The target is the biotin carboxyl carrier protein subunit of acetyl-CoA carboxylase from Chloroflexota.

Target sequence: MSDIVKVEVNGQEYQVEVIDIDVYPIIALVDGEKMEVVLDDSIRKSEKSTTHKKIPEVNVNSGLGLKEFDAPMPGVILSINVAVGDSVNVGEQICVLEAMKMEQKLYSEFAGKVENININVGDKVMTGQTLIVIS

Starting minibinder sequence: SYYKKIMARVLAKIIMYLIKKQYGEIPEEAYRIIAKKVEEMFEKGLKSVDIEIKPKNGKPPINIRVEA

In silico complex, binder last:
């Protein structure tokens, strides 16, 4: 079920639906009319400053910490592909999230061991909510 | 939260487009005001927000309402 945001500009009402903020360009419907949205450069063009966004395997253990894999958007957990105690690799599928009527496959950005799974299939999650903890 | 920030910015871009269709030109700072207000609406769990944009050049205010 999609969420529609009502926008009123000086008495003129529009119905706006944003389809998927994780695809480029972002697609929205304004009174049913398709519109492409491009955000500012600093958020959408991070790839330009980095060679490989998926690879920086990080022995970032200068402080020795757990890596939290957070939900990138609100949605419903459709499946969980890993279990506590599993070793995962960078790029390995962790779970599937339904957001904006679309299935989003979520892939690990870290290699390590699954320490904790904070979610269950069918759970509603919010952006930034910790889903899985990897050590 | 990150999603709320991105969603607010997307909506603000759309609102800027709608205003430009009606008025042609609007101050660039309006985008940041709109995005901030919509982000606050999402962060606070509010159902709606009213935004007033006051152009500097004596043009009438632009009144915006966003309902989520």
């Amino acid at each position: 079920m999609s969420d529609i945001v009502k926008v009123e500009v000086n008495g003129q009402e529009y119905q706006v639906e944003v389809i998927d903020i994780d695809v480029y360009p972002i697609i929205a419907l304004v009174d049913g009319e398709k519109m492409e949205v491009v955000l500012d450069d600093s958020i959408r063009k991070s790839e330009k400053s980095t060679t490989h966004k998926k690879i920086p395997e990080v022995n970032v253990n200068s402080g020795l910490g757990l890596k939290e894999f957070d939900a990138p958007m609100p949605g419903v957990i459709l499946s969980i592909n890993v279990a506590v105690g599993d070793s995962v690799n960078v790029g390995e599928q962790i779970c599937v999230l339904e957001a904006m009527k679309m299935e989003q496959k979520l892939y690990s950005e870290f290699a390590g061991k699954v320490e904790n799974i904070n979610i269950n299939v069918g759970d509603k999650v919010m952006t930034g909510q910790t889903l899985i903890v990897i050590s | 939260s990150y999603y709320k920030k991105i969603m607010a910015r997307v909506l603000a871009k759309i609102i800027m487009y709608l205003i430009k269709k009606q008025y042609g030109e609007i101050p660039e700072e309006a985008y940041r005001i709109i995005a901030k207000k919509v982000e606050e609406m999402f962060e606070k769990g509010l159902k709606s927000v009213d935004i007033e944009i006051k152009p500097k050049n004596g043009k009438p205010p632009i009144n915006i309402r966003v309902e989520a």

All structures and changes in binding described here were computed, not measured.

## Variant 1

Arg9Tyr/Lys37Asn/Glu40Tyr/Ile53Leu was predicted to bind better than the starting design. In binder helix 1, Tyr9 lay against target Leu39 and Ile43, as arginine had. The pose shifted, and the other positions, previously without lasting contacts, joined the interface. In helix 2, Asn37 hydrogen-bonded to target Gln104 and Tyr40 met target Pro72 and Glu109, while Leu53 in strand 1 reached target Met102. This broader interface probably explained the gain, though no single substitution could be credited. All four were carried forward.

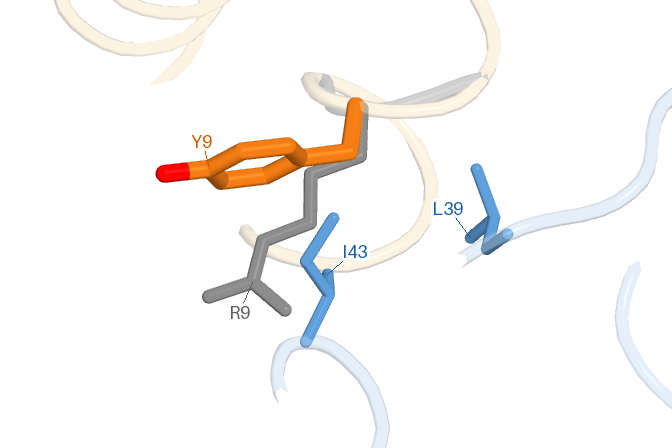
Arg9Tyr with the old binder laid onto the new pose, showing the old side chain in gray, the new one in orange, and target Leu39 and Ile43 in blue. In every panel, a dashed line is a polar contact in that particular model; the text counts only contacts that most of the models share.

## Variant 2

Tyr2Asn/Lys36Met/Leu46Arg was predicted to be neutral relative to the best design so far, variant 1, and was not kept. Binder Tyr2 had hydrogen-bonded to the backbone of target Arg44, whereas the shorter asparagine only grazed that region. Binder Arg46 added a salt bridge to target Glu109, and Met36 touched target Met73 as lysine had. The loss and the gain may have cancelled.

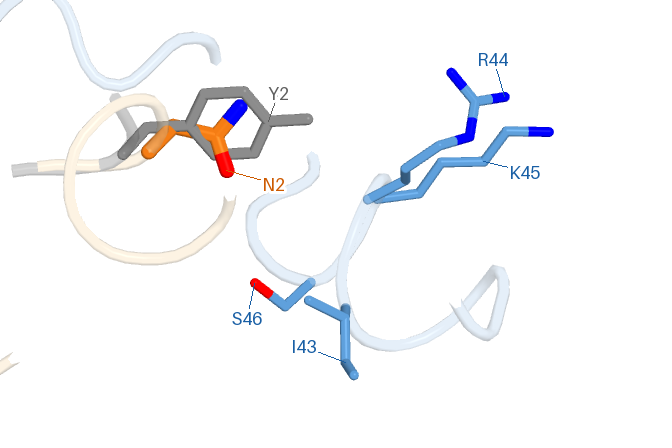
Tyr2Asn beside target Ile43, Arg44, Lys45 and Ser46.

## Variant 3

With Tyr9Val/Pro55Trp/Lys56Gln, predicted binding was weaker than for variant 1. Binder Val9 still reached target Leu39 and Ile43, but Trp55 lost the contact that proline had made with target Met102. Binder Gln56 stayed against target Lys101 but, lacking a charge, gave up the salt bridge to target Glu98. These losses around the end of strand 1 plausibly contributed, as may the release of target Arg44 by binder Tyr2.

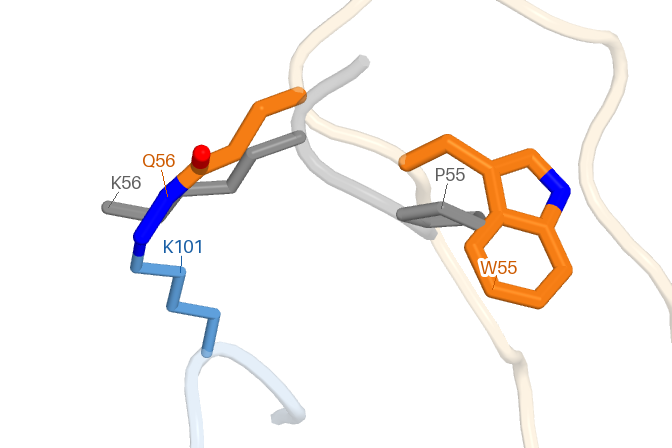
Lys56Gln and Pro55Trp with target Lys101, the old binder laid onto the new pose.

## Variant 4

Tyr23Gln/Leu46Arg left predicted binding about the same, so variant 1 remained the best design so far. Binder Gln23 preserved the hydrogen bond to target Asn10 without the ring's packing, and Arg46 again paired with target Glu109. An added salt bridge need not bring a net gain, since charged groups must give up favorable interactions with water to form it.

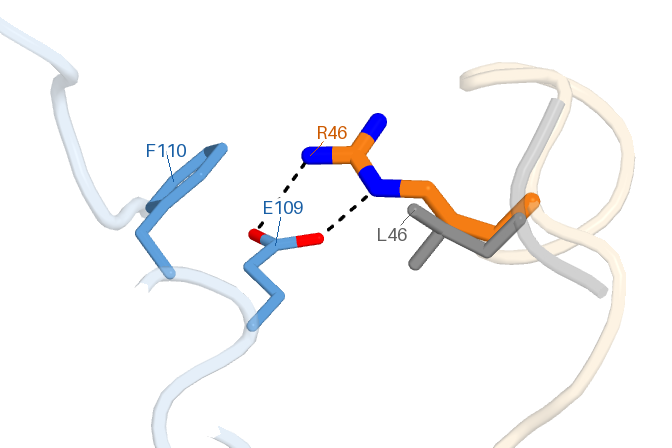
Leu46Arg beside target Glu109 and Phe110.

## Variant 5

Tyr40Phe/Lys44Arg/Lys54Val was predicted to bind about as well as variant 1 and was set aside. Binder Phe40 kept a ring against target Pro72, and Arg44 retained lysine's salt bridge to target Asp70. Binder Val54 lost packing against target Glu103 but preserved their backbone hydrogen bond, which requires no particular side chain. Conserving these interactions probably made the substitutions tolerable.

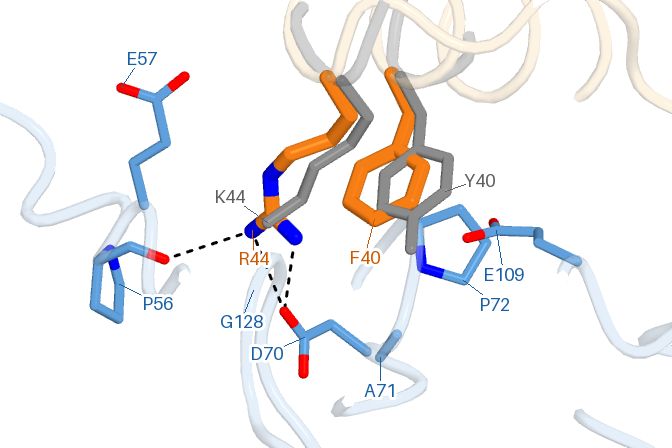
Tyr40Phe and Lys44Arg among target residues including Pro56, Asp70, Ala71 and Pro72.

## Variant 6

Tyr23Gln/Leu46Arg/Glu52Asp was predicted to improve binding over variant 1. Because the first two substitutions had been neutral together in variant 4, the comparison pointed to Glu52Asp, at least in this background. Binder Glu52 had formed a salt bridge with target Lys105. The shorter aspartate instead paired backbone to backbone with that residue and hydrogen-bonded to target Tyr107, suggesting that it let strand 1 settle against the target's strand. All three substitutions entered the best design so far.

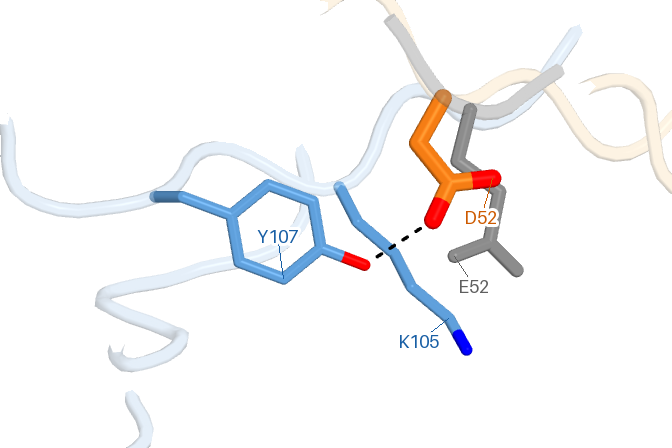
Glu52Asp beside target Lys105 and Tyr107.

## Variant 7

Tyr9Ile/Glu29Met/Tyr40Ile/Asn63Val was predicted to be deleterious relative to variant 6. Binder Tyr40 had hydrogen-bonded to target Asp70 and rested against target Pro72, Thr127 and Gly128. In the shifted pose, isoleucine held none of these, suggesting that hydrophobicity alone could not replace the ring. Binder Ile9 also lost target Leu39, and Met29 lost target Met100, so the cost may have been shared. Binder Val63 retained the backbone bonds to target Asn10.

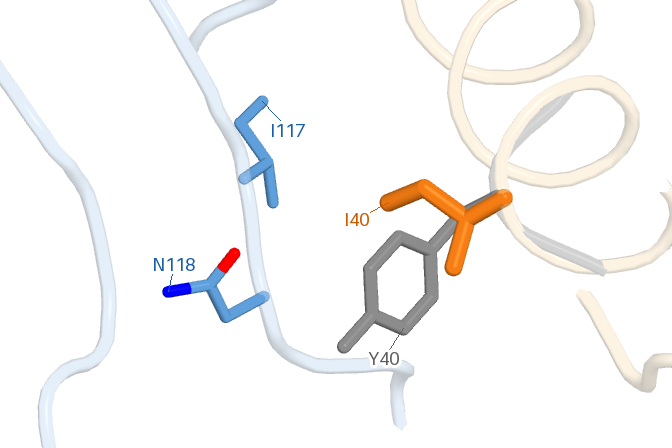
Tyr40Ile with target Ile117 and Asn118, the old binder laid onto the new pose.

## Variant 8

Tyr9Arg/Arg46Tyr/Pro55Met was predicted to bind worse than variant 6. Binder Arg9 kept target Leu39 but lost Ile43, Tyr46 could not replace the salt bridge to target Glu109, and Met55 left target Met102. The pose moved as well. As in variant 3, a larger residue failed to reproduce proline's contact, although both variants also changed binder Tyr9, leaving the cause unresolved.

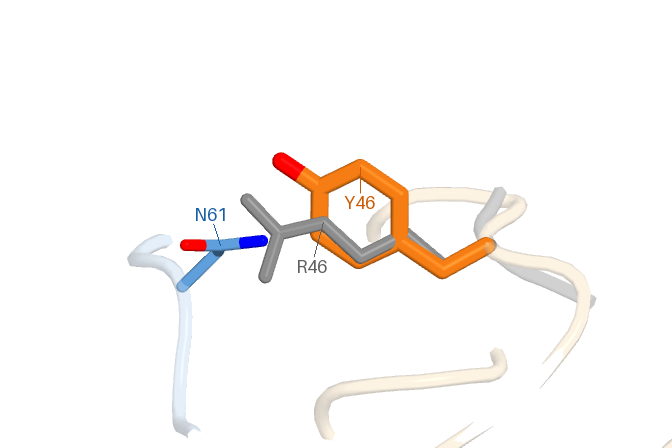
Arg46Tyr with target Asn61, the old binder laid onto the new pose.

## Variant 9

Tyr17Trp/Lys44Tyr/Ala68Val was predicted to impair binding compared with variant 6. Binder Trp17 extended its contact from target Met35 to Val30, and Val68 sat more firmly against target Val5. However, binder Tyr44 replaced the salt bridge to target Asp70 with a hydrogen bond, and binder Tyr40 lost its own bond to that aspartate. Disturbing this polar cluster may have outweighed the extra hydrophobic contact.

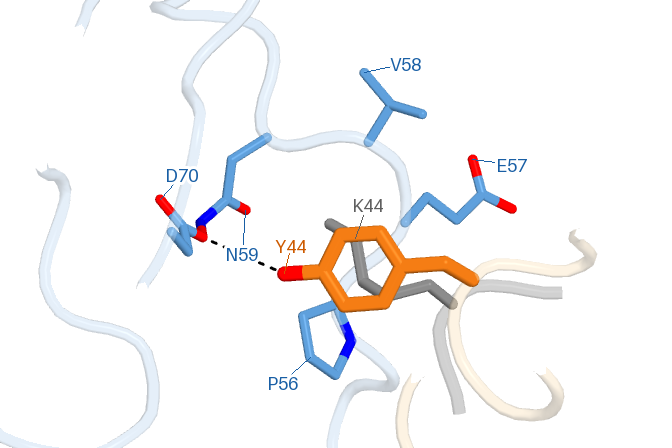
Lys44Tyr with target Pro56, Glu57, Val58, Asn59 and Asp70.

## Variant 10

For Val10Thr/Phe42Val/Ile62Gln/Asn63Ser, predicted binding was essentially unchanged, and variant 6 stayed in place. Binder Thr10 kept target Val18 and Val37 but lost Ile26 and Leu39. Binder Gln62 gained a hydrogen bond to target Asn10 while binder Gln23 lost one. The binder's Ser63 preserved the backbone pairing, and position 42 remained outside the interface. The contacts did not clearly explain why the reduced packing was tolerated.

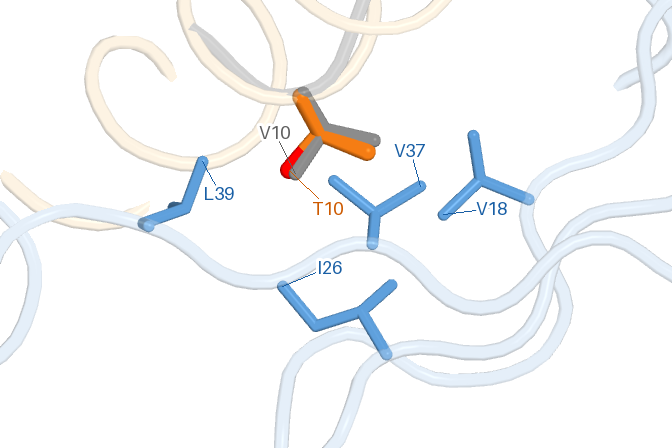
Val10Thr with target Val18, Ile26, Val37 and Leu39.

## Variant 11

Phe42Leu/Arg46Glu/Asp52Glu gave weaker predicted binding than variant 6. Reversing the charge at binder position 46 removed the salt bridge to target Glu109. In the altered pose, binder Glu52 held neither target Lys105 nor Tyr107, consistent with the earlier preference for aspartate. Binder position 42 made no lasting contact either way, making the other substitutions the likelier causes.

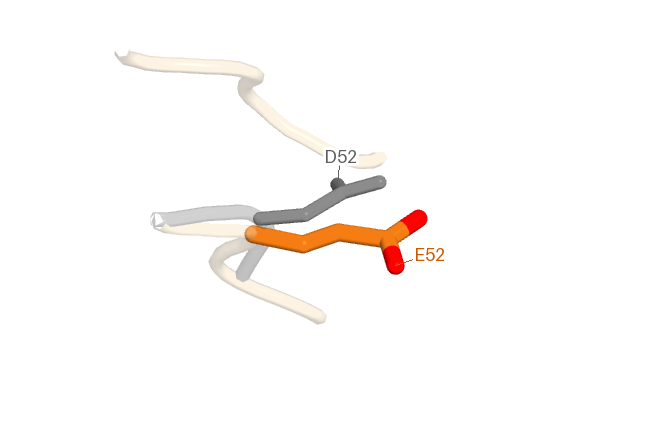
Asp52Glu with the old binder laid onto the new pose and no target residue close enough to be drawn.

## Variant 12

Lys36Val/Asn37Tyr/Phe42Ile/Arg65Ile was predicted to bind worse than variant 6. The contacts offered little explanation. Binder Tyr37 kept the hydrogen bond to target Gln104 and added target Met73 and Leu106, Val36 still touched target Met73, and Ile65 remained paired with the backbone of target Glu8. Binder Tyr40 did lose its bond to target Asp70, perhaps because the bulky new ring a helical turn away disturbed it.

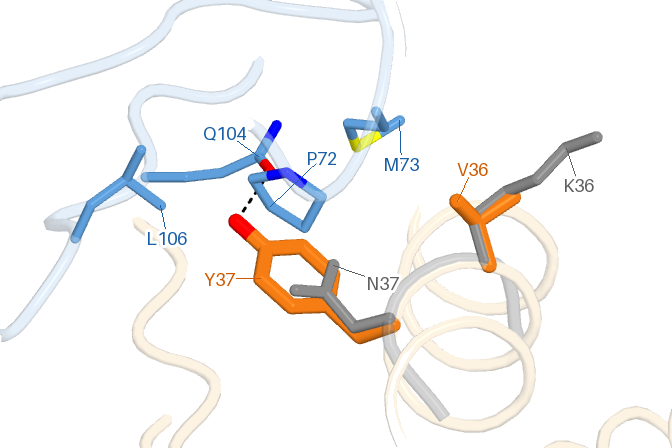
Asn37Tyr and Lys36Val with target Pro72, Met73, Gln104 and Leu106.

## Variant 13

With Asn37Lys/Tyr40Arg/Asp52Glu, predicted binding was weaker than for variant 6. The pose changed, and none of the new side chains held on to the target. Binder position 37 lost target Pro72 and Gln104, position 40 lost the target surface around Asp70, and position 52 lost target Lys105 and Tyr107. Long, charged replacements apparently loosened helix 2 and strand 1 together.

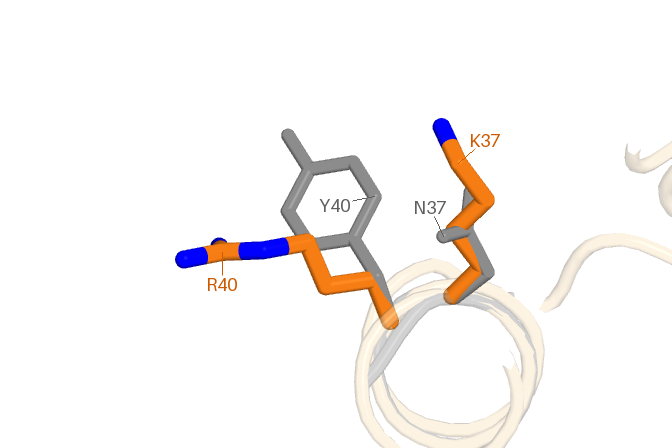
Tyr40Arg and Asn37Lys with the old binder laid onto the new pose and no target residue near enough to be drawn.

## Variant 14

Lys5Arg/Lys36Met was predicted to be beneficial and replaced variant 6 as the best design so far. Binder Lys5 had made no lasting contact, and arginine only brushed target Ser46. Binder Met36 lay against target Met73 as lysine had, perhaps suiting that nonpolar neighbor better, although it had also appeared in the neutral variant 2. Elsewhere, binder Glu67 gained a salt bridge to target Lys6. Neither substitution could be credited alone.

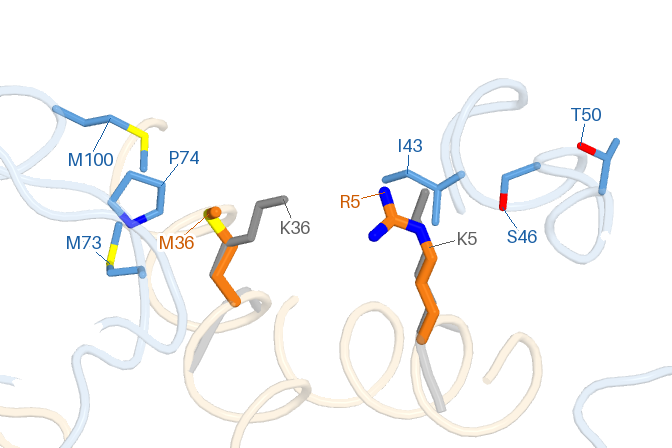
Lys36Met and Lys5Arg among target residues including Ser46, Met73, Pro74 and Met100.

## Variant 15

Tyr9Asp/Tyr40Glu was predicted to bind far worse than variant 14. Binder Asp9 gained a salt bridge to target Arg44 but lost target Ile43. Binder Glu40 surrendered the ring's packing and its hydrogen bond to target Asp70, and brought a negative charge close to target Glu109. Lost aromatic contact combined with repulsion probably accounted for the large decline.

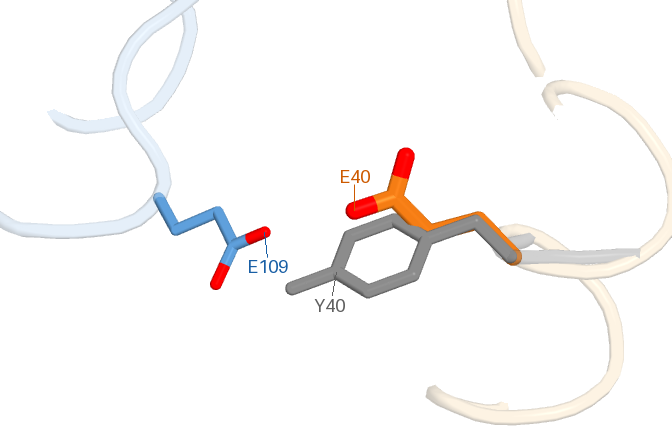
Tyr40Glu with target Glu109, the old binder laid onto the new pose.

## Variant 16

Tyr3Asp/Arg5Phe/Gln23Asn/Pro61Asn was predicted to be neutral relative to variant 14 and was not adopted. Binder Asp3 still touched target Ile21 but sat near the like-charged target Asp22, and the shorter Asn23 lost the hydrogen bond to target Asn10. New contact between binder Phe5 and target Ile43 may have compensated. Binder position 61 stayed at the fringe of the interface.

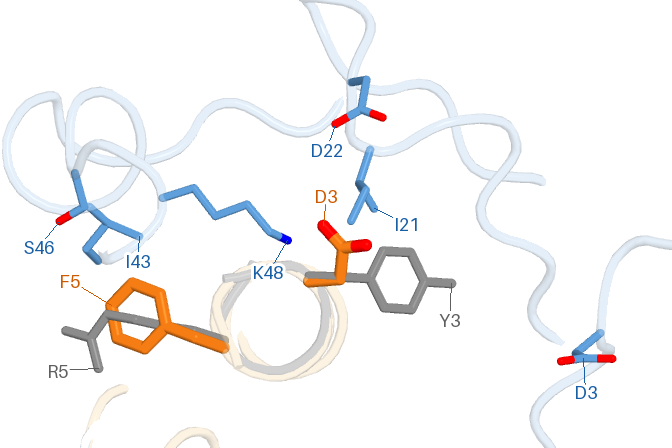
Tyr3Asp and Arg5Phe among target residues including Ile21, Asp22, Ile43 and Ser46.

## The final design

The best design overall was variant 14, which was predicted to bind far better than the start. It carried Lys5Arg/Arg9Tyr/Tyr23Gln/Lys36Met/Lys37Asn/Glu40Tyr/Leu46Arg/Glu52Asp/Ile53Leu.

Final sequence: SYYKRIMAYVLAKIIMYLIKKQQGEIPEEAYRIIAMNVEYMFEKGRKSVDIDLKPKNGKPPINIRVEA

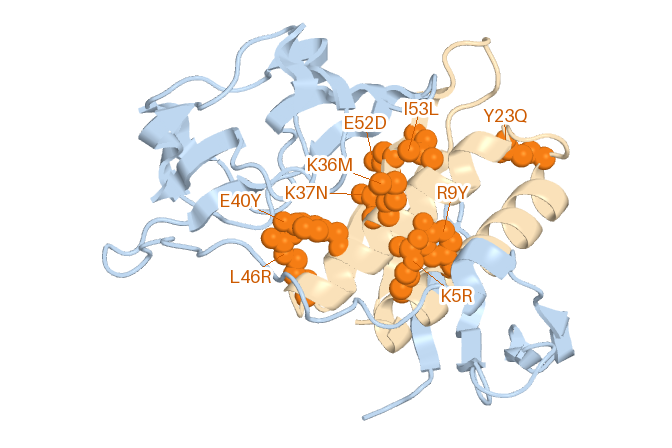
The final complex, with the target in pale blue, the binder in pale orange, and side chains that differ from the start as orange spheres.

## What the predictions favor

The predictions favor keeping the original interface while engaging a second surface. On helix 1, the binder's nonpolar Ile6, Met7, Val10, Leu11, Ile14, Ile15 and Leu18 covered a hydrophobic target face that included Val16, Val18, Val37 and Leu39. Most were never varied, so their role is inferred from contacts. Binder Tyr9 lay at target Leu39 and Ile43, and every variant replacing it fared worse, always alongside other substitutions. Strand 2 paired with the target through the backbone of binder positions 63, 65 and 67, and that pairing survived the side-chain changes tried.

On the second surface, the predictions favor an aromatic ring at binder position 40 against target Pro72, a compact polar Asn37 at target Gln104, and nonpolar Met36, Leu53 and Pro55 around target Met73 and Met102. The best-isolated preference is aspartate over glutamate at binder position 52, beside target Lys105 and Tyr107. Positive residues at binder positions 44, 46 and 56 complement target Asp70, Glu109 and Glu98, respectively.

The predictions argue against acidic residues at binder positions 9, 40 and 46, losing the ring at 40, and bulky replacements at 37 or 55, although each of these warnings rests on substitutions made in combination.